Engineer: The target is stage 0 sporulation protein F from Virgibacillus.
Target sequence: MAGRILIVDDQPGIRMLLTDVLADQGYEVITAQTGTEALEKIRMENFHLIILDYQLPLLSGKEILHKLEEEQFEIPAILMSGLVENIKRKEINYQYLKEVLGKPFSIHKVIELVAQIVSD
Starting nanobody sequence: EVQLVESGGGLVQAGGSLRLSCAASGSISNFLIARWYRQAPGKQRELVASIYFDGYTRYVDSVKGRFTISRDNAENTLYLQMNSLKPEDTAVYYCWDLDGGDPVTEYWGQGTQVTVSS

This is the structural model for those sequences.
Amino acid sequence: MAGRILIVDDQPGIRMLLTDVLADQGYEVITAQTGTEALEKIRMENFHLIILDYQLPLLSGKEILHKLEEEQFEIPAILMSGLVENIKRKEINYQYLKEVLGKPFSIHKVIELVAQIVSD
Amino acid sequence: EVQLVESGGGLVQAGGSLRLSCAASGSISNFLIARWYRQAPGKQRELVASIYFDGYTRYVDSVKGRFTISRDNAENTLYLQMNSLKPEDTAVYYCWDLDGGDPVTEYWGQGTQVTVSS
Repeated sequence: MAGRILIVDDQPGIRMLLTDVLADQGYEVITAQTGTEALEKIRMENFHLIILDYQLPLLSGKEILHKLEEEQFEIPAILMSGLVENIKRKEINYQYLKEVLGKPFSIHKVIELVAQIVSD
Repeated sequence: EVQLVESGGGLVQAGGSLRLSCAASGSISNFLIARWYRQAPGKQRELVASIYFDGYTRYVDSVKGRFTISRDNAENTLYLQMNSLKPEDTAVYYCWDLDGGDPVTEYWGQGTQVTVSS
């Protein structure tokens, strides 16, 4: 098992797509549909990487990352952002944010990026 | 309402080739993933190949180098080119399509028989 990844996106298609891709690469993939569900899981479980969407019900991806910083989590994160949102890394208060990934994303690039981040 | 219809199956000698087609009878609005599965007699259905919305493809090890998945997105038609066929490729082949619309919907084909004689 190469690592344990949390995918946070309220779009079922994105969750299914990323789960399919990353599980095939050997990762254990856990999903959450909301920011609240994601925080509950992060607090109770261990993850090697969190991939979360900026636009989520209740708590935005930005707000989730800020809470993780406040709670002193050290989990690598990728923030997914649409073109309209134009989110820049410097706007996010989480020192373990590794990348802001644009949507739509390349499957090959996601595989490469995740492998780089979830290294031994 | 969308129906997937496979064609191109049949009987072929070992070493031969077949090309499977899977045509959609309706509109697929937001293609995400398409796949070919197969089920041999007495076995569980297994994944053969996948193609993703951006053209990325994957194959089970036993068919790598022999099978090629492709999709005509304008016609919502999925293909499987099968070369160097072996008796162990004998199975019913099913197409599968995941539409990322709202709701996210998966569609299955009825299956087409491929028989490879030695």

Analyst: Every structure and binding outcome discussed here is computed by a model; none of it has been measured in an experiment.

Engineer: Take the first substitution, phenylalanine 53 to tyrosine in the nanobody's second binding loop (CDR2). True or false: relative to the parent, it would favor binding to the target?

Analyst: True; binding is predicted to be stronger. Residues are numbered straight along each chain. In the parent, the binder's Phe53 packs against Leu17 and Ile107 of the target. Tyr53 keeps both contacts, and its side chain adds a hydrogen bond to the backbone of the target's Phe105. The likely reason is that tyrosine keeps the aromatic ring and gains a polar hydroxyl. Tyr53 is carried forward into the new parent.

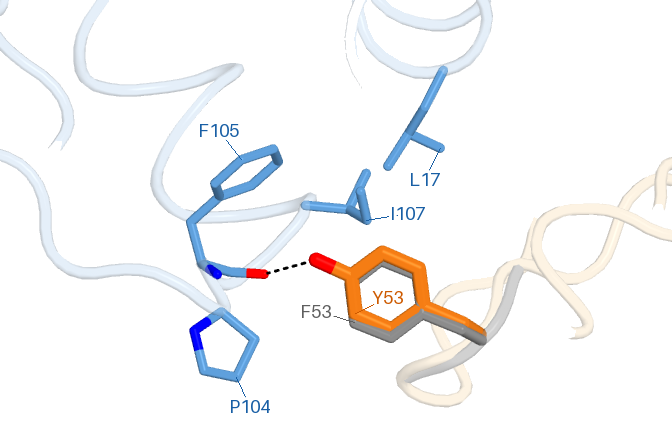
Close-up of phenylalanine 53 to tyrosine, with the old side chain in gray, the new one in orange, and target residues Leu17, Pro104, Phe105 and Ile107 in blue. Dashes in these pictures mark polar contacts in a single prediction; only those that persist from model to model count as bonds in the text.

Engineer: Next is the neighboring CDR2 position, aspartate 54 to valine. Is this variant worth pursuing for binding?

Analyst: No, it is predicted to bind far worse. In the parent, the side chain of the binder's Asp54 hydrogen-bonds to the backbone of the target's Ile107 and also rests against that residue. The model finds no reliable placement for the valine variant, so there are no new contacts to compare. A plausible reason is that valine is nonpolar and cannot replace the hydrogen bond. The parent stays as it is.

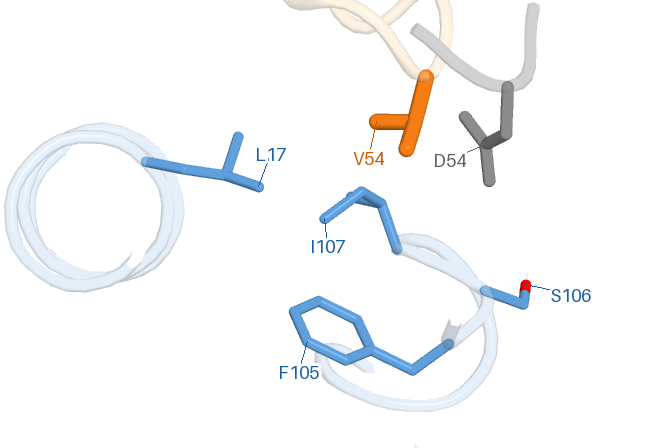
Close-up of aspartate 54 to valine, with target residues Leu17, Phe105, Ser106 and Ile107.

Engineer: Now a pair in CDR2: tyrosine 53 to aspartate together with tyrosine 56 to arginine. What's the binding verdict?

Analyst: Unfavorable: much weaker binding is predicted. The parent's Tyr53 touches Leu17 and Ile107 of the target and bonds to the Phe105 backbone, while its Tyr56 lies against Ile107, His108 and Ile111. The variant has no dependable modelled pose. Swapping two aromatic rings for charged side chains probably suits this largely greasy surface poorly, though the pair cannot show which swap costs more. Neither is kept.

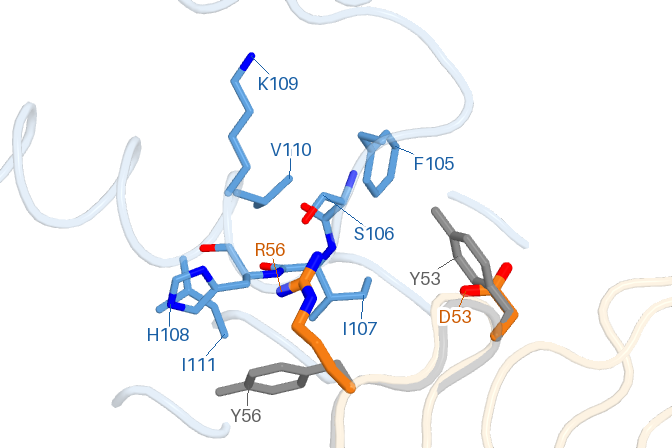
Tyrosine 53 to aspartate and tyrosine 56 to arginine, with the variant laid onto the earlier design's pose, near target residues Phe105 to Ile111.

Engineer: Another pair: tyrosine 53 to arginine with aspartate 54 to tryptophan. Is binding to the target diminished in this variant?

Analyst: Yes, the predictions have it greatly diminished. The parent's Tyr53 and Asp54 each make a side-chain hydrogen bond to the target's backbone, at Phe105 and Ile107 respectively. Here the model cannot place the variant with confidence. The pair removes an aromatic ring at 53 and an acid at 54, and losing both partners may explain the drop, but their shares cannot be separated. The parent is unchanged.

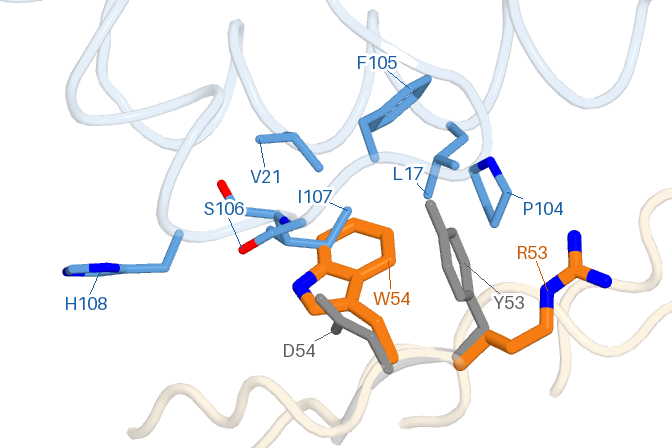
Tyrosine 53 to arginine and aspartate 54 to tryptophan, with the variant laid onto the earlier design's pose, near target residues Leu17, Val21 and Pro104 to His108.

Engineer: Consider tyrosine 56 to leucine alone. In what direction, if any, would it move binding?

Analyst: Sharply downward, according to the model. The binder's Tyr56 spans three target residues: Ile107, His108 and Ile111. Leu56 reaches only Ile107, and the nearby Tyr52 of the binder also loses its contact with Ile107. Leucine is greasy but smaller and not aromatic, so it probably covers too little of this surface. Tyr56 stays in the parent.

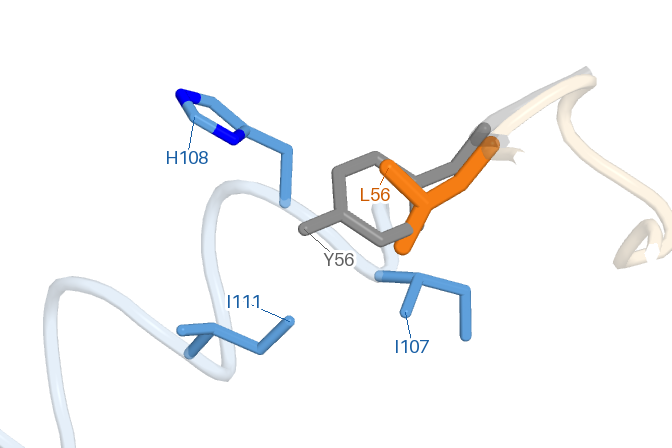
Close-up of tyrosine 56 to leucine, with target residues Ile107, His108 and Ile111.

Engineer: And the same kind of change one turn back in the loop, tyrosine 53 to leucine: does it impair binding to the target?

Analyst: Yes, binding is predicted to be badly impaired. Tyr53 contacts Leu17 and Ile107 of the target and hydrogen-bonds to the backbone of Phe105. Leu53 holds no lasting contact with the target at all. Leucine has neither the ring nor the hydroxyl, which is the probable reason. The parent keeps Tyr53.

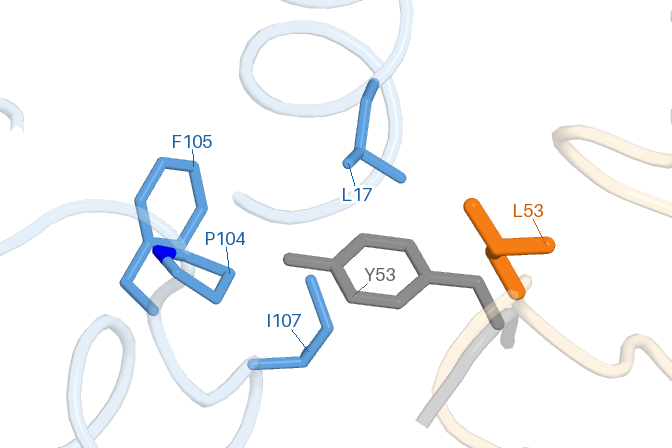
Close-up of tyrosine 53 to leucine, with target residues Leu17, Pro104, Phe105 and Ile107.

Engineer: Moving to other loops, pair isoleucine 33 to threonine in CDR1 with leucine 98 to proline in CDR3. True or false: this would favor binding relative to the parent?

Analyst: False; it is predicted to disfavor binding strongly. The binder's Ile33 sits against Leu17 and Asp20 of the target, and its Leu98 against Met16. No trustworthy pose emerges for the variant. Both substitutions give up greasy bulk facing a greasy part of the target, a likely cause, but the pair does not say which matters more. Neither is adopted.

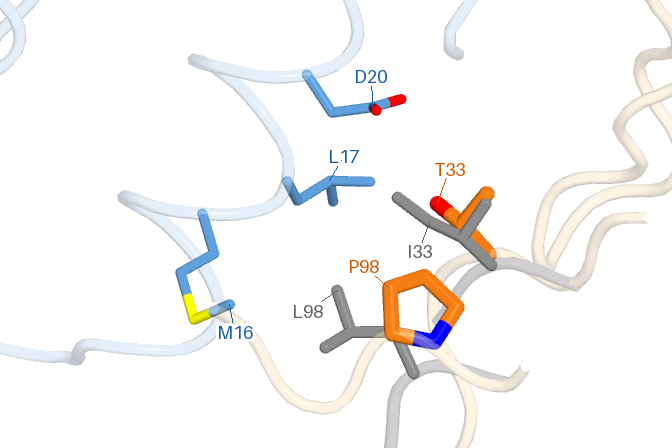
Isoleucine 33 to threonine and leucine 98 to proline, with the variant laid onto the earlier design's pose, near target residues Met16, Leu17 and Asp20.

Engineer: Next, two tyrosines become phenylalanines: tyrosine 53 to phenylalanine and tyrosine 56 to phenylalanine. Is this variant worth pursuing for binding?

Analyst: No, it is predicted to bind worse, though the fall is smaller than with either leucine. Phe53 still lies on Leu17 and Ile107 of the target but loses the hydrogen bond to the Phe105 backbone. Phe56 keeps all three of Tyr56's contacts. The lost bond at 53 is the likely reason, in line with the gain when that tyrosine was introduced; the contacts show no cost at 56. Both tyrosines remain.

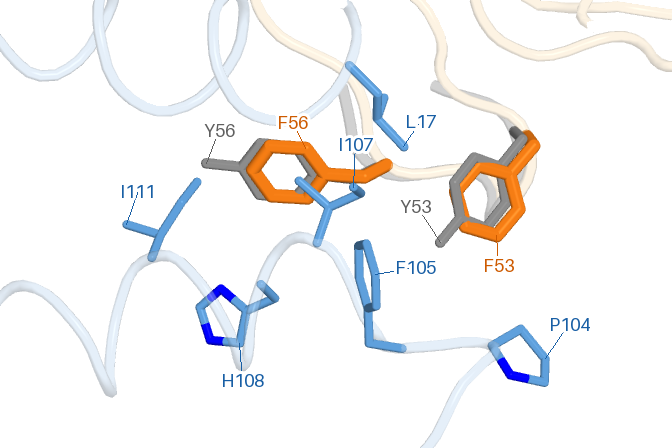
Close-up of tyrosine 53 to phenylalanine and tyrosine 56 to phenylalanine, with target residues Leu17, Pro104, Phe105, Ile107, His108 and Ile111.

Engineer: Then leucine 32 to phenylalanine in CDR1 with valine 104 to serine in CDR3. What's the binding verdict?

Analyst: Favorable: stronger binding is predicted. Phe32 touches the target's Gly13, just as Leu32 does. Ser104 gives up Val104's contacts with Pro12 and Met16. Elsewhere contacts shift: the binder's Ile33 trades Asp20 for Met16, Tyr56 gains Val21, Arg58 gains Asp20, and Tyr53 loses Ile107. A small resettling of the interface may be what helps, but the pair does not reveal which substitution drives it. Phe32 and Ser104 both enter the parent.

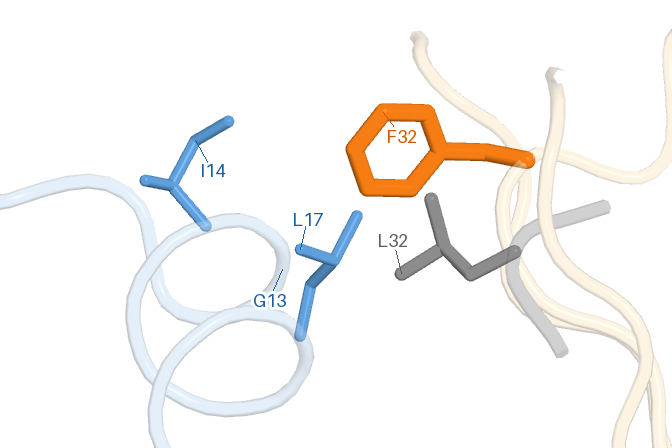
Close-up of leucine 32 to phenylalanine, with target residues Gly13, Ile14 and Leu17.

Engineer: On that parent, try isoleucine 33 to valine with arginine 58 to proline. Is binding to the target diminished?

Analyst: Yes, strongly diminished by prediction. The parent's Ile33 packs against Met16 and Leu17 of the target, and its Arg58 forms salt bridges with Asp20 and Asp24. The variant is not placed reliably. Proline is short and rigid, so it may fill the space at 58 poorly, while valine is slightly smaller than isoleucine. How much each contributes is unresolved. The parent stands.

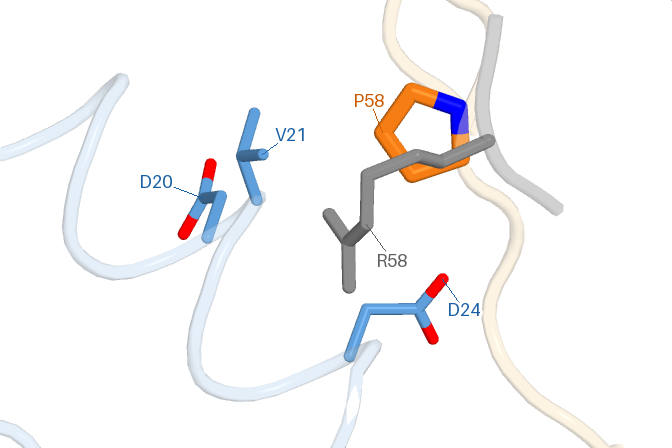
Close-up of arginine 58 to proline, with target residues Asp20, Val21 and Asp24.

Engineer: Position 58 again: arginine 58 to leucine, with proline 103 to aspartate in CDR3. In what direction, if any, would the pair move binding?

Analyst: Upward, the model predicts. Leu58 gives up both salt bridges yet still packs against Asp20 and Asp24 of the target, and adds Val21. Neither Pro103 nor Asp103 holds a steady contact, but the neighboring Ser104 picks up the target's Pro12. Greasy contact with Val21 may help make up for the lost charge pairing, though the gain cannot be assigned to either substitution. Leu58 and Asp103 are carried forward.

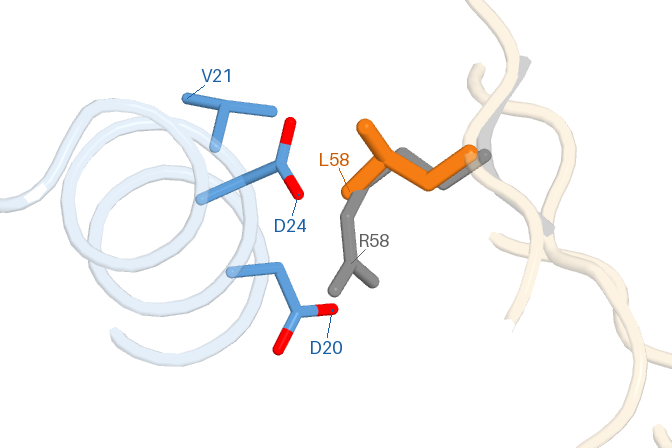
Close-up of arginine 58 to leucine, with target residues Asp20, Val21 and Asp24.

Engineer: Now aspartate 54 to asparagine with glycine 100 to aspartate in CDR3. Does this impair binding of the nanobody?

Analyst: Yes, binding is predicted to be severely impaired. Asn54 still rests against the target's Ile107 but loses Asp54's hydrogen bond to that residue's backbone. Position 100 has no steady target contact before or after. The missing bond is a reasonable suspect, since asparagine is close to aspartate in size but lacks its charge; a contribution from the new acid at 100 cannot be excluded. The parent is retained.

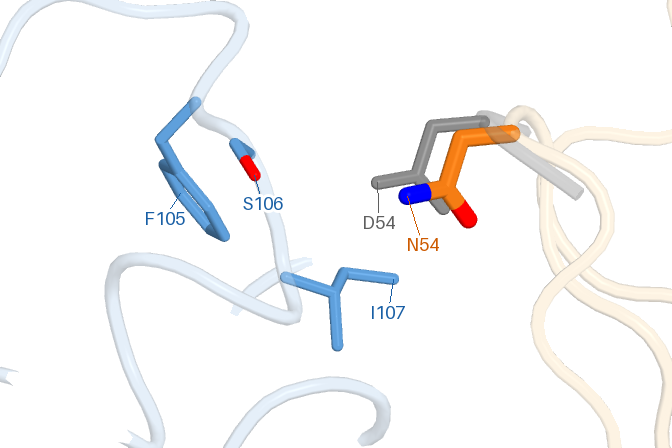
Close-up of aspartate 54 to asparagine, with target residues Phe105, Ser106 and Ile107.

Engineer: Next, tyrosine 53 to histidine with tryptophan 96 to leucine in CDR3. True or false: this would favor binding relative to the parent?

Analyst: False; it would strongly disfavor binding, by prediction. His53 keeps the hydrogen bond to the target's Phe105 backbone but exchanges Tyr53's contacts with Leu17 and Pro104 for one with Ile107. Leu96 loses Trp96's contact with Met16. Both new side chains are smaller than the ones they replace, so lost coverage is a fair inference, with the blame undivided. Neither goes forward.

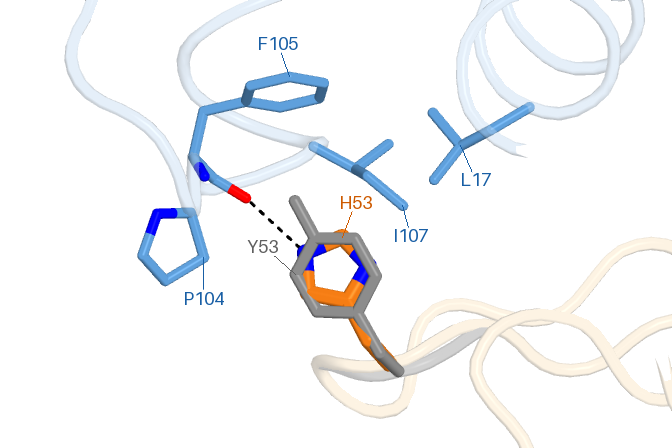
Close-up of tyrosine 53 to histidine, with target residues Leu17, Pro104, Phe105 and Ile107.

Engineer: What about arginine 35 to histidine in CDR1 with aspartate 54 to glutamate? Is this variant worth pursuing for binding?

Analyst: No, it is predicted to bind far worse, and the nanobody settles in a different pose. Arg35's salt bridge with the target's Asp20 disappears, and His35 touches Gly13 instead. Glu54 bonds to and packs on Ser106, no longer Ile107. Glutamate keeps the acid but is longer, so it may not fit the same spot; the loss at 35 could matter as well. The parent remains.

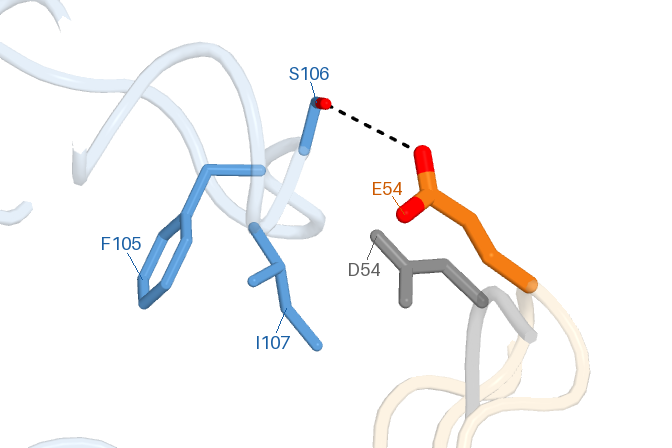
Close-up of aspartate 54 to glutamate, with target residues Phe105, Ser106 and Ile107.

Engineer: Then isoleucine 33 to valine with tyrosine 52 to phenylalanine. What's the binding verdict?

Analyst: Unfavorable: far weaker binding is predicted. Val33 has no lasting target contact, whereas Ile33 packs against Met16 and Leu17. Phe52 keeps Tyr52's contacts with Leu17, Asp20 and Ile107 and adds Val21, but the hydrogen bond to Asp20 is gone. Less bulk at 33 and a missing hydroxyl at 52 are both plausible causes, and the pair leaves them tangled. Both original residues stay.

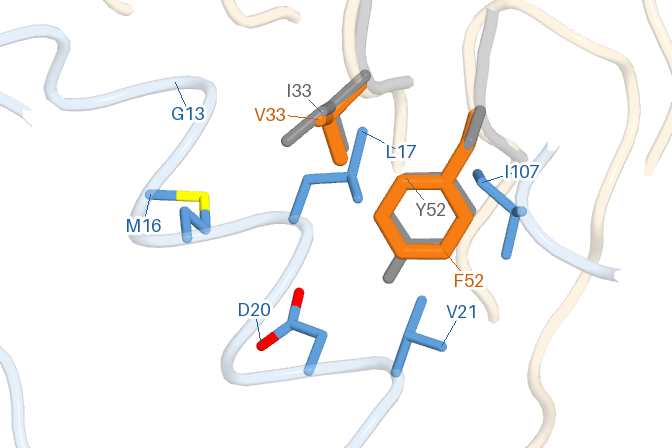
Close-up of isoleucine 33 to valine and tyrosine 52 to phenylalanine, with target residues Gly13, Met16, Leu17, Asp20, Val21 and Ile107.

Engineer: Consider arginine 35 to lysine with serine 104 to threonine. Is binding to the target diminished in this variant?

Analyst: No, it is predicted to be essentially undiminished, and no better either. Lys35 keeps the salt bridge to the target's Asp20, and Thr104 still touches Pro12. Around them, the binder's Ile33 and Asp103 gain contacts with Gly13, including a hydrogen bond from Asp103 to its backbone, while Leu98 loses Met16. Both swaps preserve chemical character, which probably explains the level result. The parent is not replaced.

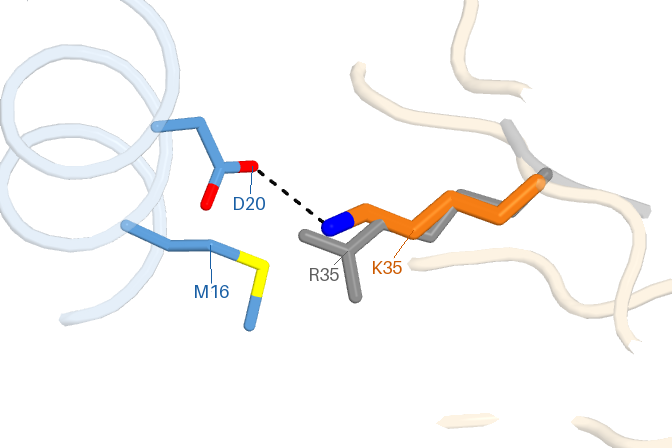
Close-up of arginine 35 to lysine, from the variant that also carries serine 104 to threonine, with target residues Met16 and Asp20.

Engineer: Take arginine 35 to lysine by itself. In what direction, if any, would it move binding?

Analyst: No clear direction; predicted binding stays about where it is. Lys35 makes the same salt bridge with the target's Asp20 as Arg35 does. Either positive charge seems to satisfy that acid. With no predicted gain, the parent keeps Arg35.

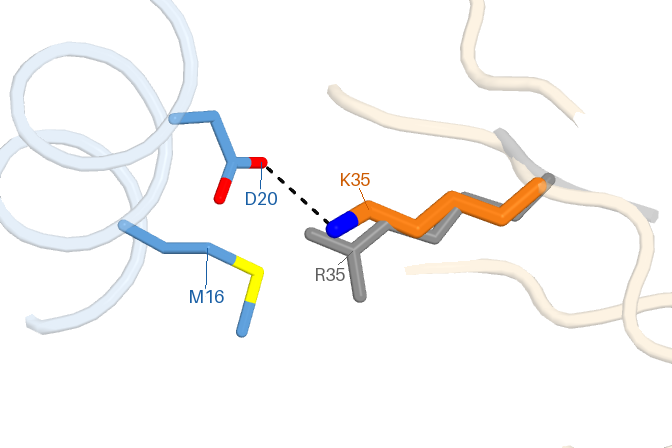
Close-up of arginine 35 to lysine as a single substitution, with target residues Met16 and Asp20.

Engineer: And tyrosine 53 to tryptophan with aspartate 54 to serine: does this impair binding to the target?

Analyst: Yes, a large loss is predicted. The parent's two hydrogen bonds to the target's backbone, from Tyr53 to Phe105 and from Asp54 to Ile107, are both at stake, and the model offers no firm pose to show what replaces them. Tryptophan is bulkier than tyrosine, and serine is shorter than aspartate and uncharged, so either may fit badly. The parent is untouched.

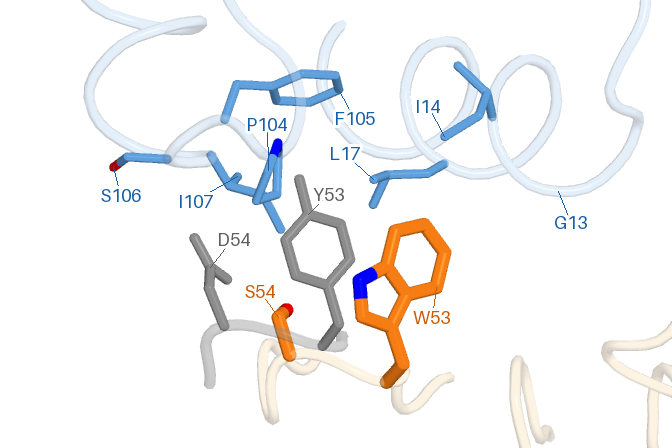
Close-up of tyrosine 53 to tryptophan and aspartate 54 to serine, with target residues Gly13, Ile14, Leu17 and Pro104 to Ile107.

Engineer: Which design stands as the best overall?

Analyst: The one carrying Phe32, Tyr53, Leu58, Asp103 and Ser104. It is predicted to bind far better than the starting nanobody, with a confident modelled interface.
Final nanobody sequence: EVQLVESGGGLVQAGGSLRLSCAASGSISNFFIARWYRQAPGKQRELVASIYYDGYTLYVDSVKGRFTISRDNAENTLYLQMNSLKPEDTAVYYCWDLDGGDDSTEYWGQGTQVTVSS

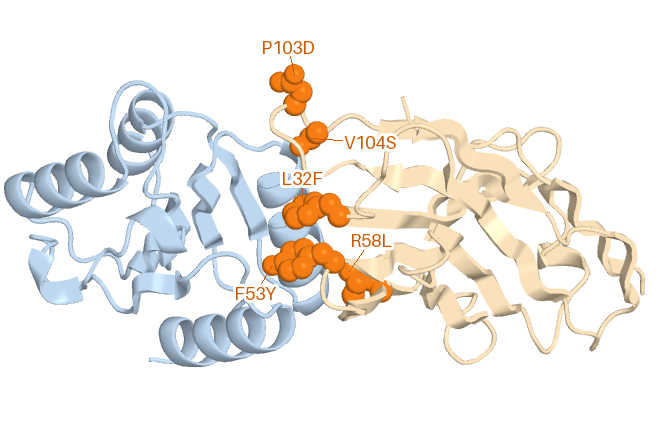
The whole final complex, with the target in pale blue, the nanobody in pale orange, and the side chains that differ from the start as orange spheres.

Engineer: So what does this target want from a binder?

Analyst: The predictions favor a mostly greasy, partly aromatic surface with a few well-placed polar groups. CDR2 carries much of it. Position 53 wants tyrosine: phenylalanine is weaker and leucine much weaker, and no other replacement tried there holds up, though those came with partners. Position 54 wants aspartate, bonded to the backbone of the target's Ile107. Valine alone fails badly, and every other replacement sits in a failing pair. Position 56 wants a broad aromatic ring across Ile107, His108 and Ile111; leucine is too little, while the cost of phenylalanine is unclear.

In CDR1, position 35 needs a positive charge facing the target's Asp20, and arginine and lysine serve equally. Isoleucine at 33 looks worth keeping against Met16 and Leu17, as does tyrosine at 52 for its bond to Asp20, but both were tested only in pairs. The same doubt covers Trp96 and Leu98 in CDR3, which face Met16.

Phenylalanine at 32 with serine at 104, and leucine at 58 with aspartate at 103, are favored as pairs, with no single residue proven responsible. Position 58 shows that a salt bridge is not always essential, while proline there is best avoided. Above all, the predictions advise against trimming the aromatic residues of CDR2 or disturbing Asp54.